Student: How does a binder grip a surface that mixes exposed aromatic rings with acidic and basic side chains? My target is a DUF7716 domain-containing protein from Cystobacterineae, possibly just one domain of it.

Target sequence: MDKLLSLGEVLVHINECHWEDFLYAEGRPPWTVETRCVVIERDPYSDELPEAAKALSLVPVLQVSDVKSVVRNAKQQRPDVSTEDLVRALTFYFQKDAYIDFGLES

Starting 66-residue minibinder: MLYFDARKRGKTYVVVVFDENGERLATFYFRSRERVLRKFPPYYDGDDDEIHLRLLDKRVVEELAQ

Predicted starting complex, target first:
Amino acid sequence: MDKLLSLGEVLVHINECHWEDFLYAEGRPPWTVETRCVVIERDPYSDELPEAAKALSLVPVLQVSDVKSVVRNAKQQRPDVSTEDLVRALTFYFQKDAYIDFGLES
Amino acid sequence: MLYFDARKRGKTYVVVVFDENGERLATFYFRSRERVLRKFPPYYDGDDDEIHLRLLDKRVVEELAQ
Repeated sequence: MDKLLSLGEVLVHINECHWEDFLYAEGRPPWTVETRCVVIERDPYSDELPEAAKALSLVPVLQVSDVKSVVRNAKQQRPDVSTEDLVRALTFYFQKDAYIDFGLES
Repeated sequence: MLYFDARKRGKTYVVVVFDENGERLATFYFRSRERVLRKFPPYYDGDDDEIHLRLLDKRVVEELAQ
């Protein structure tokens, strides 16, 4: 079931997603809470995007396992972290290969 | 004992984990060779274009498969 979701919805509900699946999103970082995305299986034996991702011109972001780690880290820093801050944490992780530190941001 | 085979497919490094019977248990995707080697330290690495890894400690797989 290739449900088109907002990135904010995915991050808030990431624990309901299967860890082996892959996140695909529209556009380039930085993303927003409204960024359209899907969470679907990826074929380990193919270089091609899944059909749902191709149909919507989405690009690969991260495996759900990594997204869960990003969200977990953000919540450990701020248990009441906003959805916007979750998206910032995801973008930071994608671009810097490291977890964001909310204490260093203004 | 579990075995890993890491291969580059496009811009992504794909690590497939097999059990003793050759059945696929898990697949991981990494954005760089360095990330693969950090998570799956090789006992043997004979090819720069493909990483052939063997993992003796399945805790690594379990920690990543969350």

Tutor: It must cover the rings without stranding charges away from water. Every structure and effect here comes from computational prediction, not measurement. The starting binder has no reliable placement on the target.

Student: What would you anticipate from changing the binder's R to E at position 31 and A to L at position 65?

Tutor: A predicted decline. Neither version docks convincingly, so contacts cannot explain the effect of these loop substitutions.

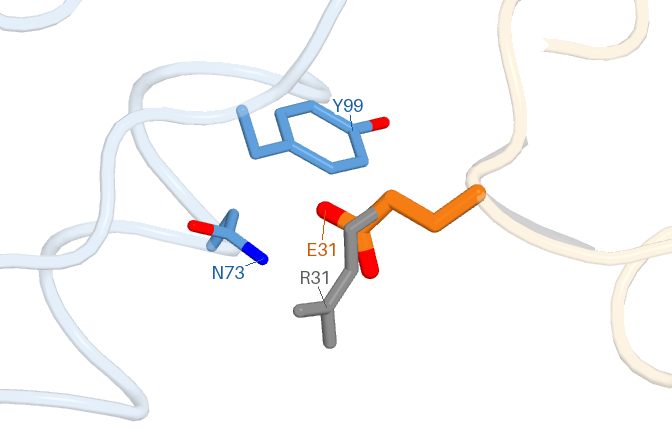
R to E at position 31 near target N73 and Y99, with the old binder overlaid on the new pose (old side chain gray, new orange, target residues blue). Throughout, dashed lines are the polar contacts of just the one model drawn; the text follows the consensus of the predictions, so the two can differ.

Student: Would A to P at position 26 with R to Q at position 38 tighten or loosen the grip?

Tutor: Loosen it, by prediction. Proline may disturb the third strand, but the first helix changes too, and placement stays uncertain.

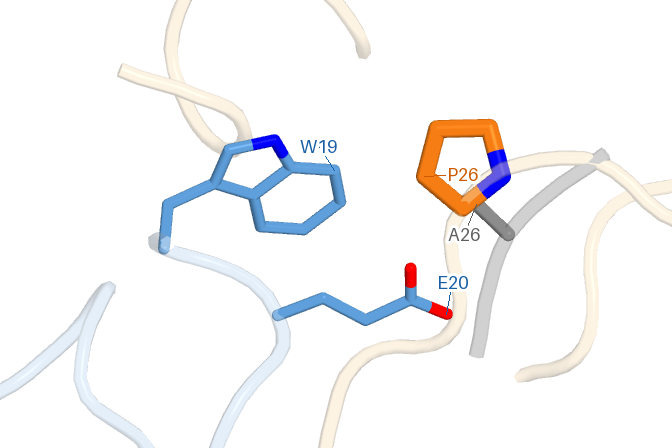
A to P at position 26, near target W19 and E20.

Student: Is V to H at position 16 better, worse or the same?

Tutor: Better, as modelled. The binder now settles into a definite position, with this second-strand histidine against target P44 and Y45. Its flat ring plausibly suits their rings. This becomes the working design, which changes only when a round improves on it.

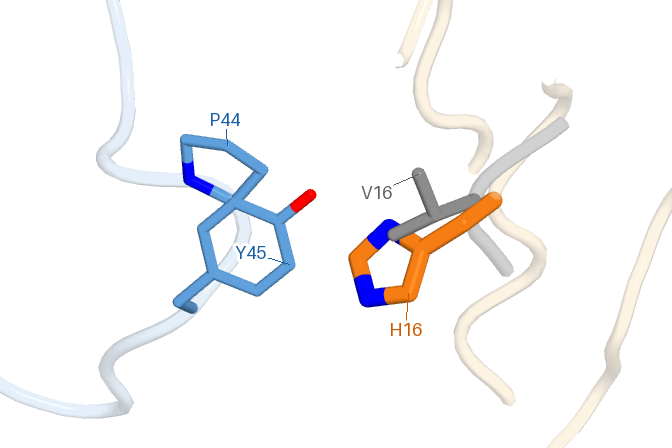
V to H at position 16, near target P44 and Y45.

Student: Is L to H at position 64 worth synthesizing for tighter binding?

Tutor: No, it is predicted to bind worse. L64, in the binder's second helix, makes a backbone hydrogen bond to target S65, and the variant docks unreliably. Histidine has the same backbone, so that bond alone explains little.

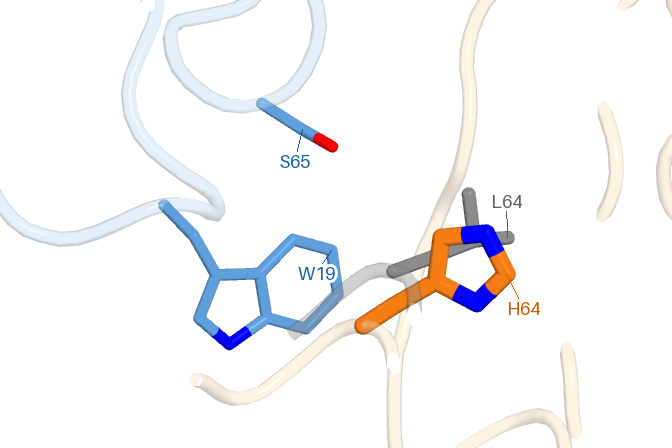
L to H at position 64, near target W19 and S65.

Student: What should I expect from R to Q at position 31 with L to Q at position 64?

Tutor: A computed decline, with placement uncertain. Binder R31 lies against target F94 and hydrogen-bonds to its backbone. Glutamine may fall short, though the residue bonding to target S65 also changes.

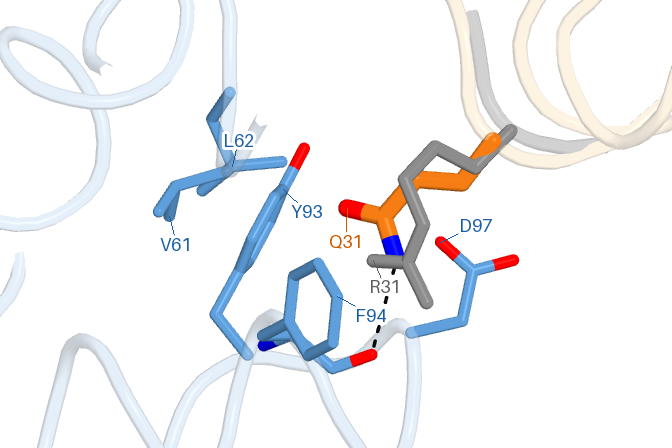
R to Q at position 31, near target Y93, F94 and D97.

Student: Would Y to L at position 29 with R to Q at position 31 strengthen or weaken the hold?

Tutor: Weaken it, in the prediction, leaving no dependable pose. Binder Y29, on the third strand, touches target F22, R42 and Q63, with a backbone bond to the last. Leucine may lack the necessary breadth, but the substitutions cannot be separated.

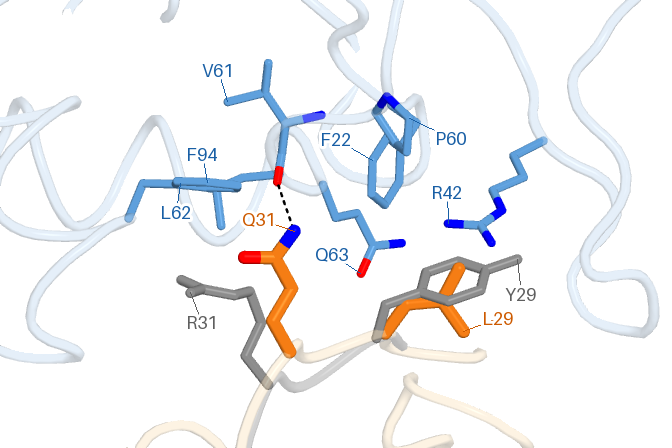
Y to L at position 29 and R to Q at position 31, near target F22, R42, Q63 and F94.

Student: How does A to L at position 26 compare with the working design?

Tutor: Worse, as computed. Binder A26 nestles against target W19, whereas leucine leaves docking uncertain. There may be room only for something small.

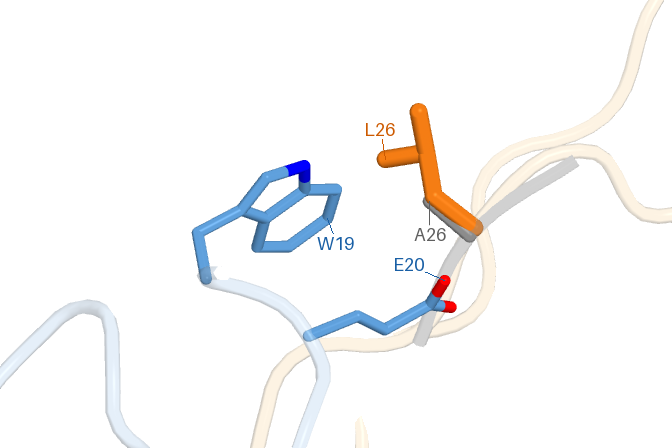
A to L at position 26, near target W19 and E20.

Student: Is R to N at position 9 with R to W at position 24 worth making?

Tutor: No, predicted binding is far worse. Binder R9, on the first strand, forms a salt bridge with target D47, as binder loop residue R24 does with target E20. Removing both charges or adding tryptophan's bulk might explain why the pose becomes unreliable.

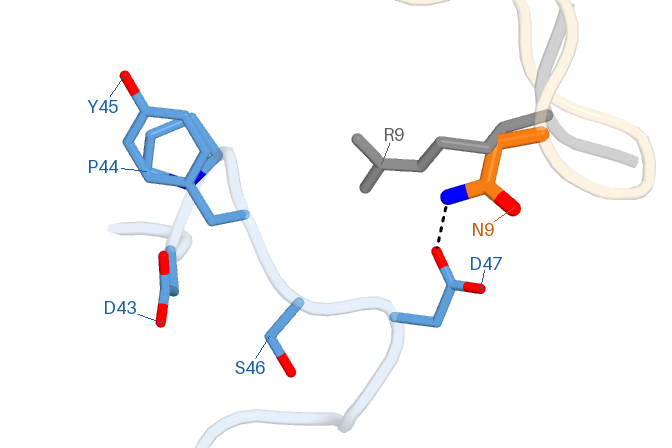
R to N at position 9, near target P44, S46 and D47.

Student: What do you anticipate for Y to L at position 29 with Q to Y at position 66?

Tutor: A large predicted decline, without a settled pose. The ring against target F22 disappears again, along with the terminal glutamine that hydrogen-bonds to target R72. Either could matter.

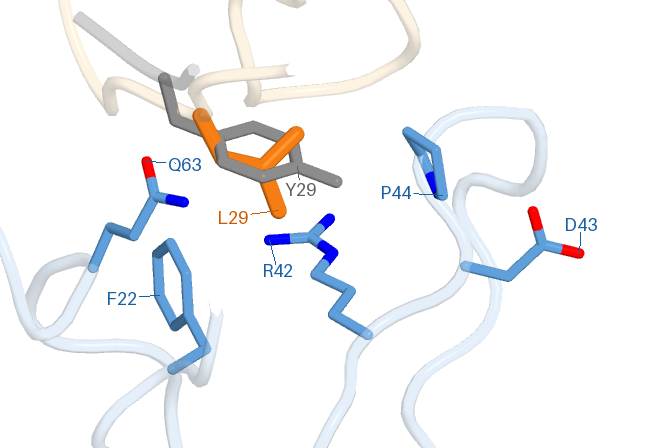
Y to L at position 29, near target F22, R42 and Q63.

Student: Would R to V at position 24 tighten or loosen the grip?

Tutor: Neither, the prediction suggests, so binder R24 stays. Valine gives up the bridge to target E20 and packing against target P44 and Y45, and binder H16 slips off that proline. New contacts may compensate: binder R9 meets target Y45 and S46, and binder T12 bonds to target R42.

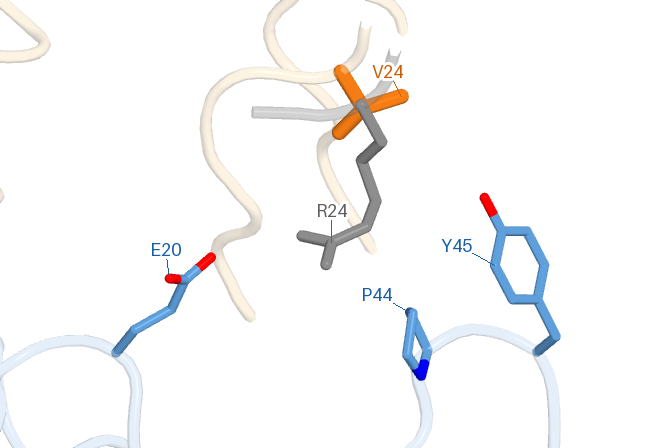
R to V at position 24, near target E20, P44 and Y45.

Student: Is R to S at position 9 with Y to W at position 29 better, worse or the same?

Tutor: Better by prediction, and both carry forward. Serine replaces the salt bridge to target D47 with a hydrogen bond and removes a positive charge near target R42. Tryptophan keeps tyrosine's contacts and also reaches target P44. Less repulsion or broader packing could help, although binder R35 loses its bond to the backbone of target D97.

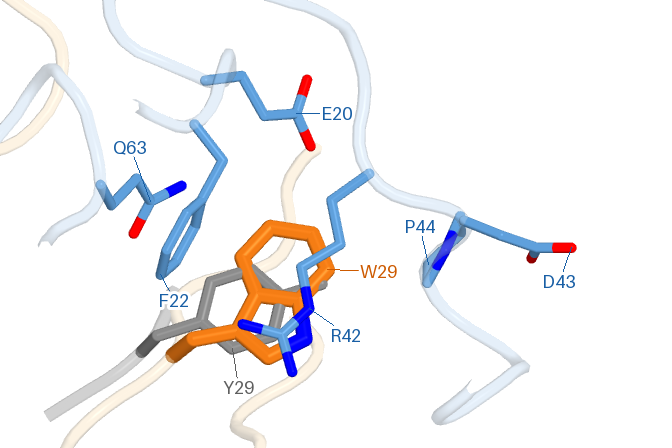
Y to W at position 29, near target F22, R42, P44 and Q63.

Student: Is R to Q at position 35 with L to R at position 37 worth synthesizing?

Tutor: Yes, tighter binding is expected, and both first-helix substitutions stay. Binder Q35 still lies against target D97, trading a salt bridge for a hydrogen bond. Neither residue at position 37 consistently touches the target, so the contacts leave the gain unclear.

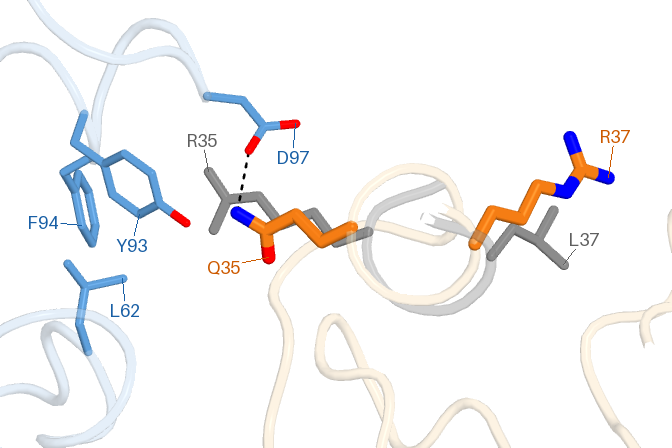
R to Q at position 35 and L to R at position 37, with target Y93, F94 and D97.

Student: What would follow from A to P at position 26 with K to Y at position 39?

Tutor: A steep modelled decline, with docking in doubt. Binder K39 only grazes target D66. Proline, lacking a backbone NH, may distort the strand beside target W19, though its effect is not isolated.

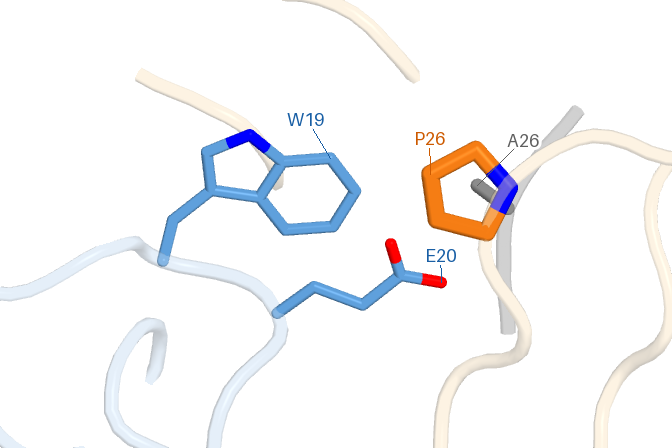
A to P at position 26 near target W19 and E20, with the variant overlaid on the earlier pose.

Student: Would W to T at position 29 with Q to D at position 66 tighten or loosen binding?

Tutor: Loosen it greatly, by prediction, and no clear pose remains. Threonine probably cannot cover tryptophan's broad patch. Aspartate could in principle pair with glutamine's partner, target R72, but any benefit is outweighed.

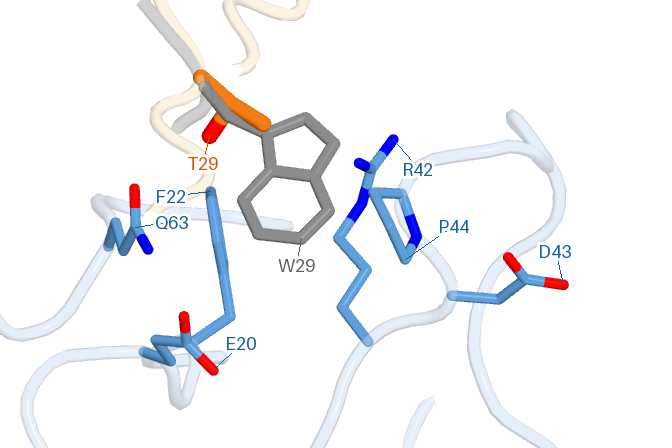
W to T at position 29, near target F22, R42, P44 and Q63.

Student: How does F to L at position 28 with Q to I at position 35 compare?

Tutor: Far worse, as computed. Leucine still touches target W19, but isoleucine meets target D97 without hydrogen bonding. That aspartate's salt bridge also shifts from binder R38 to R31. Poorer ring packing or a greasy group beside a charge could be responsible.

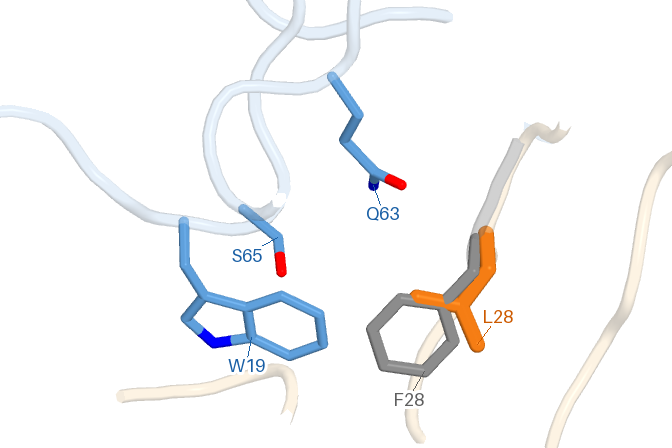
F to L at position 28, near target W19, Q63 and S65.

Student: Is D to K at position 47 with I to G at position 51 worth making?

Tutor: Yes, predicted binding improves, and both join the working design. Neither loop position has lasting target contact before or after, so the interface offers no explanation. Overall charge or loop flexibility might contribute.

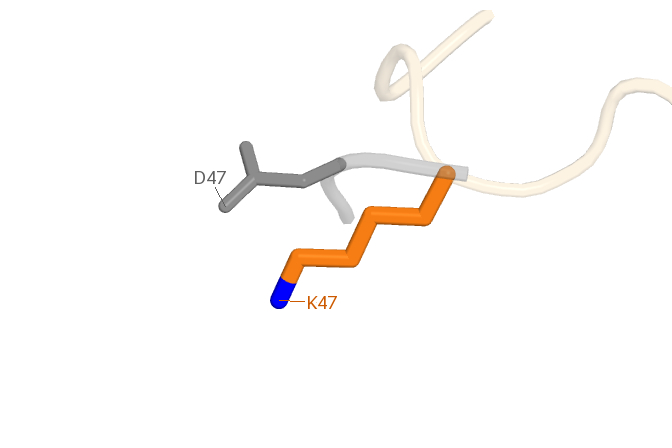
D to K at position 47, with no target residue close enough to draw.

Student: What would you anticipate from K to L at position 39 with L to V at position 64?

Tutor: A large predicted decline. The backbone bond to target S65 survives, but the light touch on target D66 goes. Binder Q35 and R38 both release target D97, suggesting the first helix shifts. New salt bridges, binder R7 to target D47 and binder R31 to target D97, apparently cannot compensate.

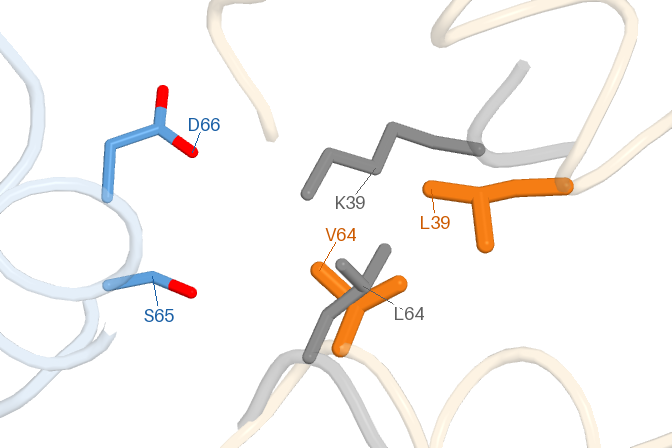
L to V at position 64 and K to L at position 39, near target S65 and D66.

Student: Which design is best overall?

Tutor: The one from round sixteen, carrying S9, H16, W29, Q35, R37, K47 and G51. It has a confidently modelled interface and is predicted to bind far better than the start.

Final sequence: MLYFDARKSGKTYVVHVFDENGERLATFWFRSREQVRRKFPPYYDGKDDEGHLRLLDKRVVEELAQ

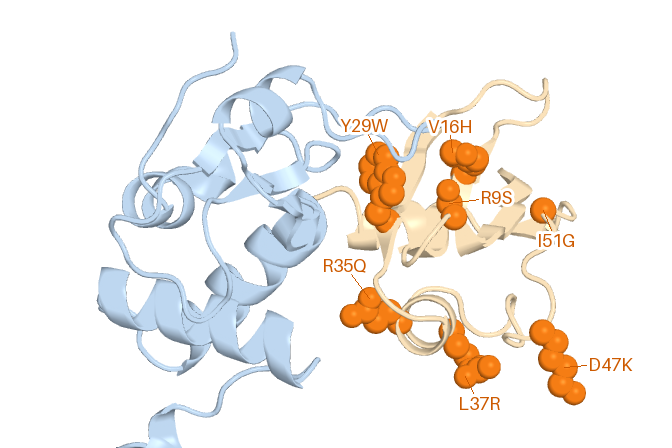
The whole final complex, with the target pale blue, the binder pale orange and side chains differing from the start as orange spheres.

Student: So what does this target want from a binder?

Tutor: The predictions favor rings around target P44: binder H16, the only improvement isolated by a single substitution, and a broad aromatic at position 29, whose strand makes backbone bonds to target E20 and Q63. Against target W19, they favor small A26 and probably aromatic F28 on the binder.

Polar groups complete the favored interface: binder S9 for target D47, binder Q35 and R38 for target D97, and binder R31 for target F94. The salt bridge from binder R24 looks dispensable.

They argue against proline or bulk at binder position 26, shrinking 29, hydrophobic replacements at 35 or 39, and replacing L64. Most of those warnings come from paired substitutions, so they remain inferences.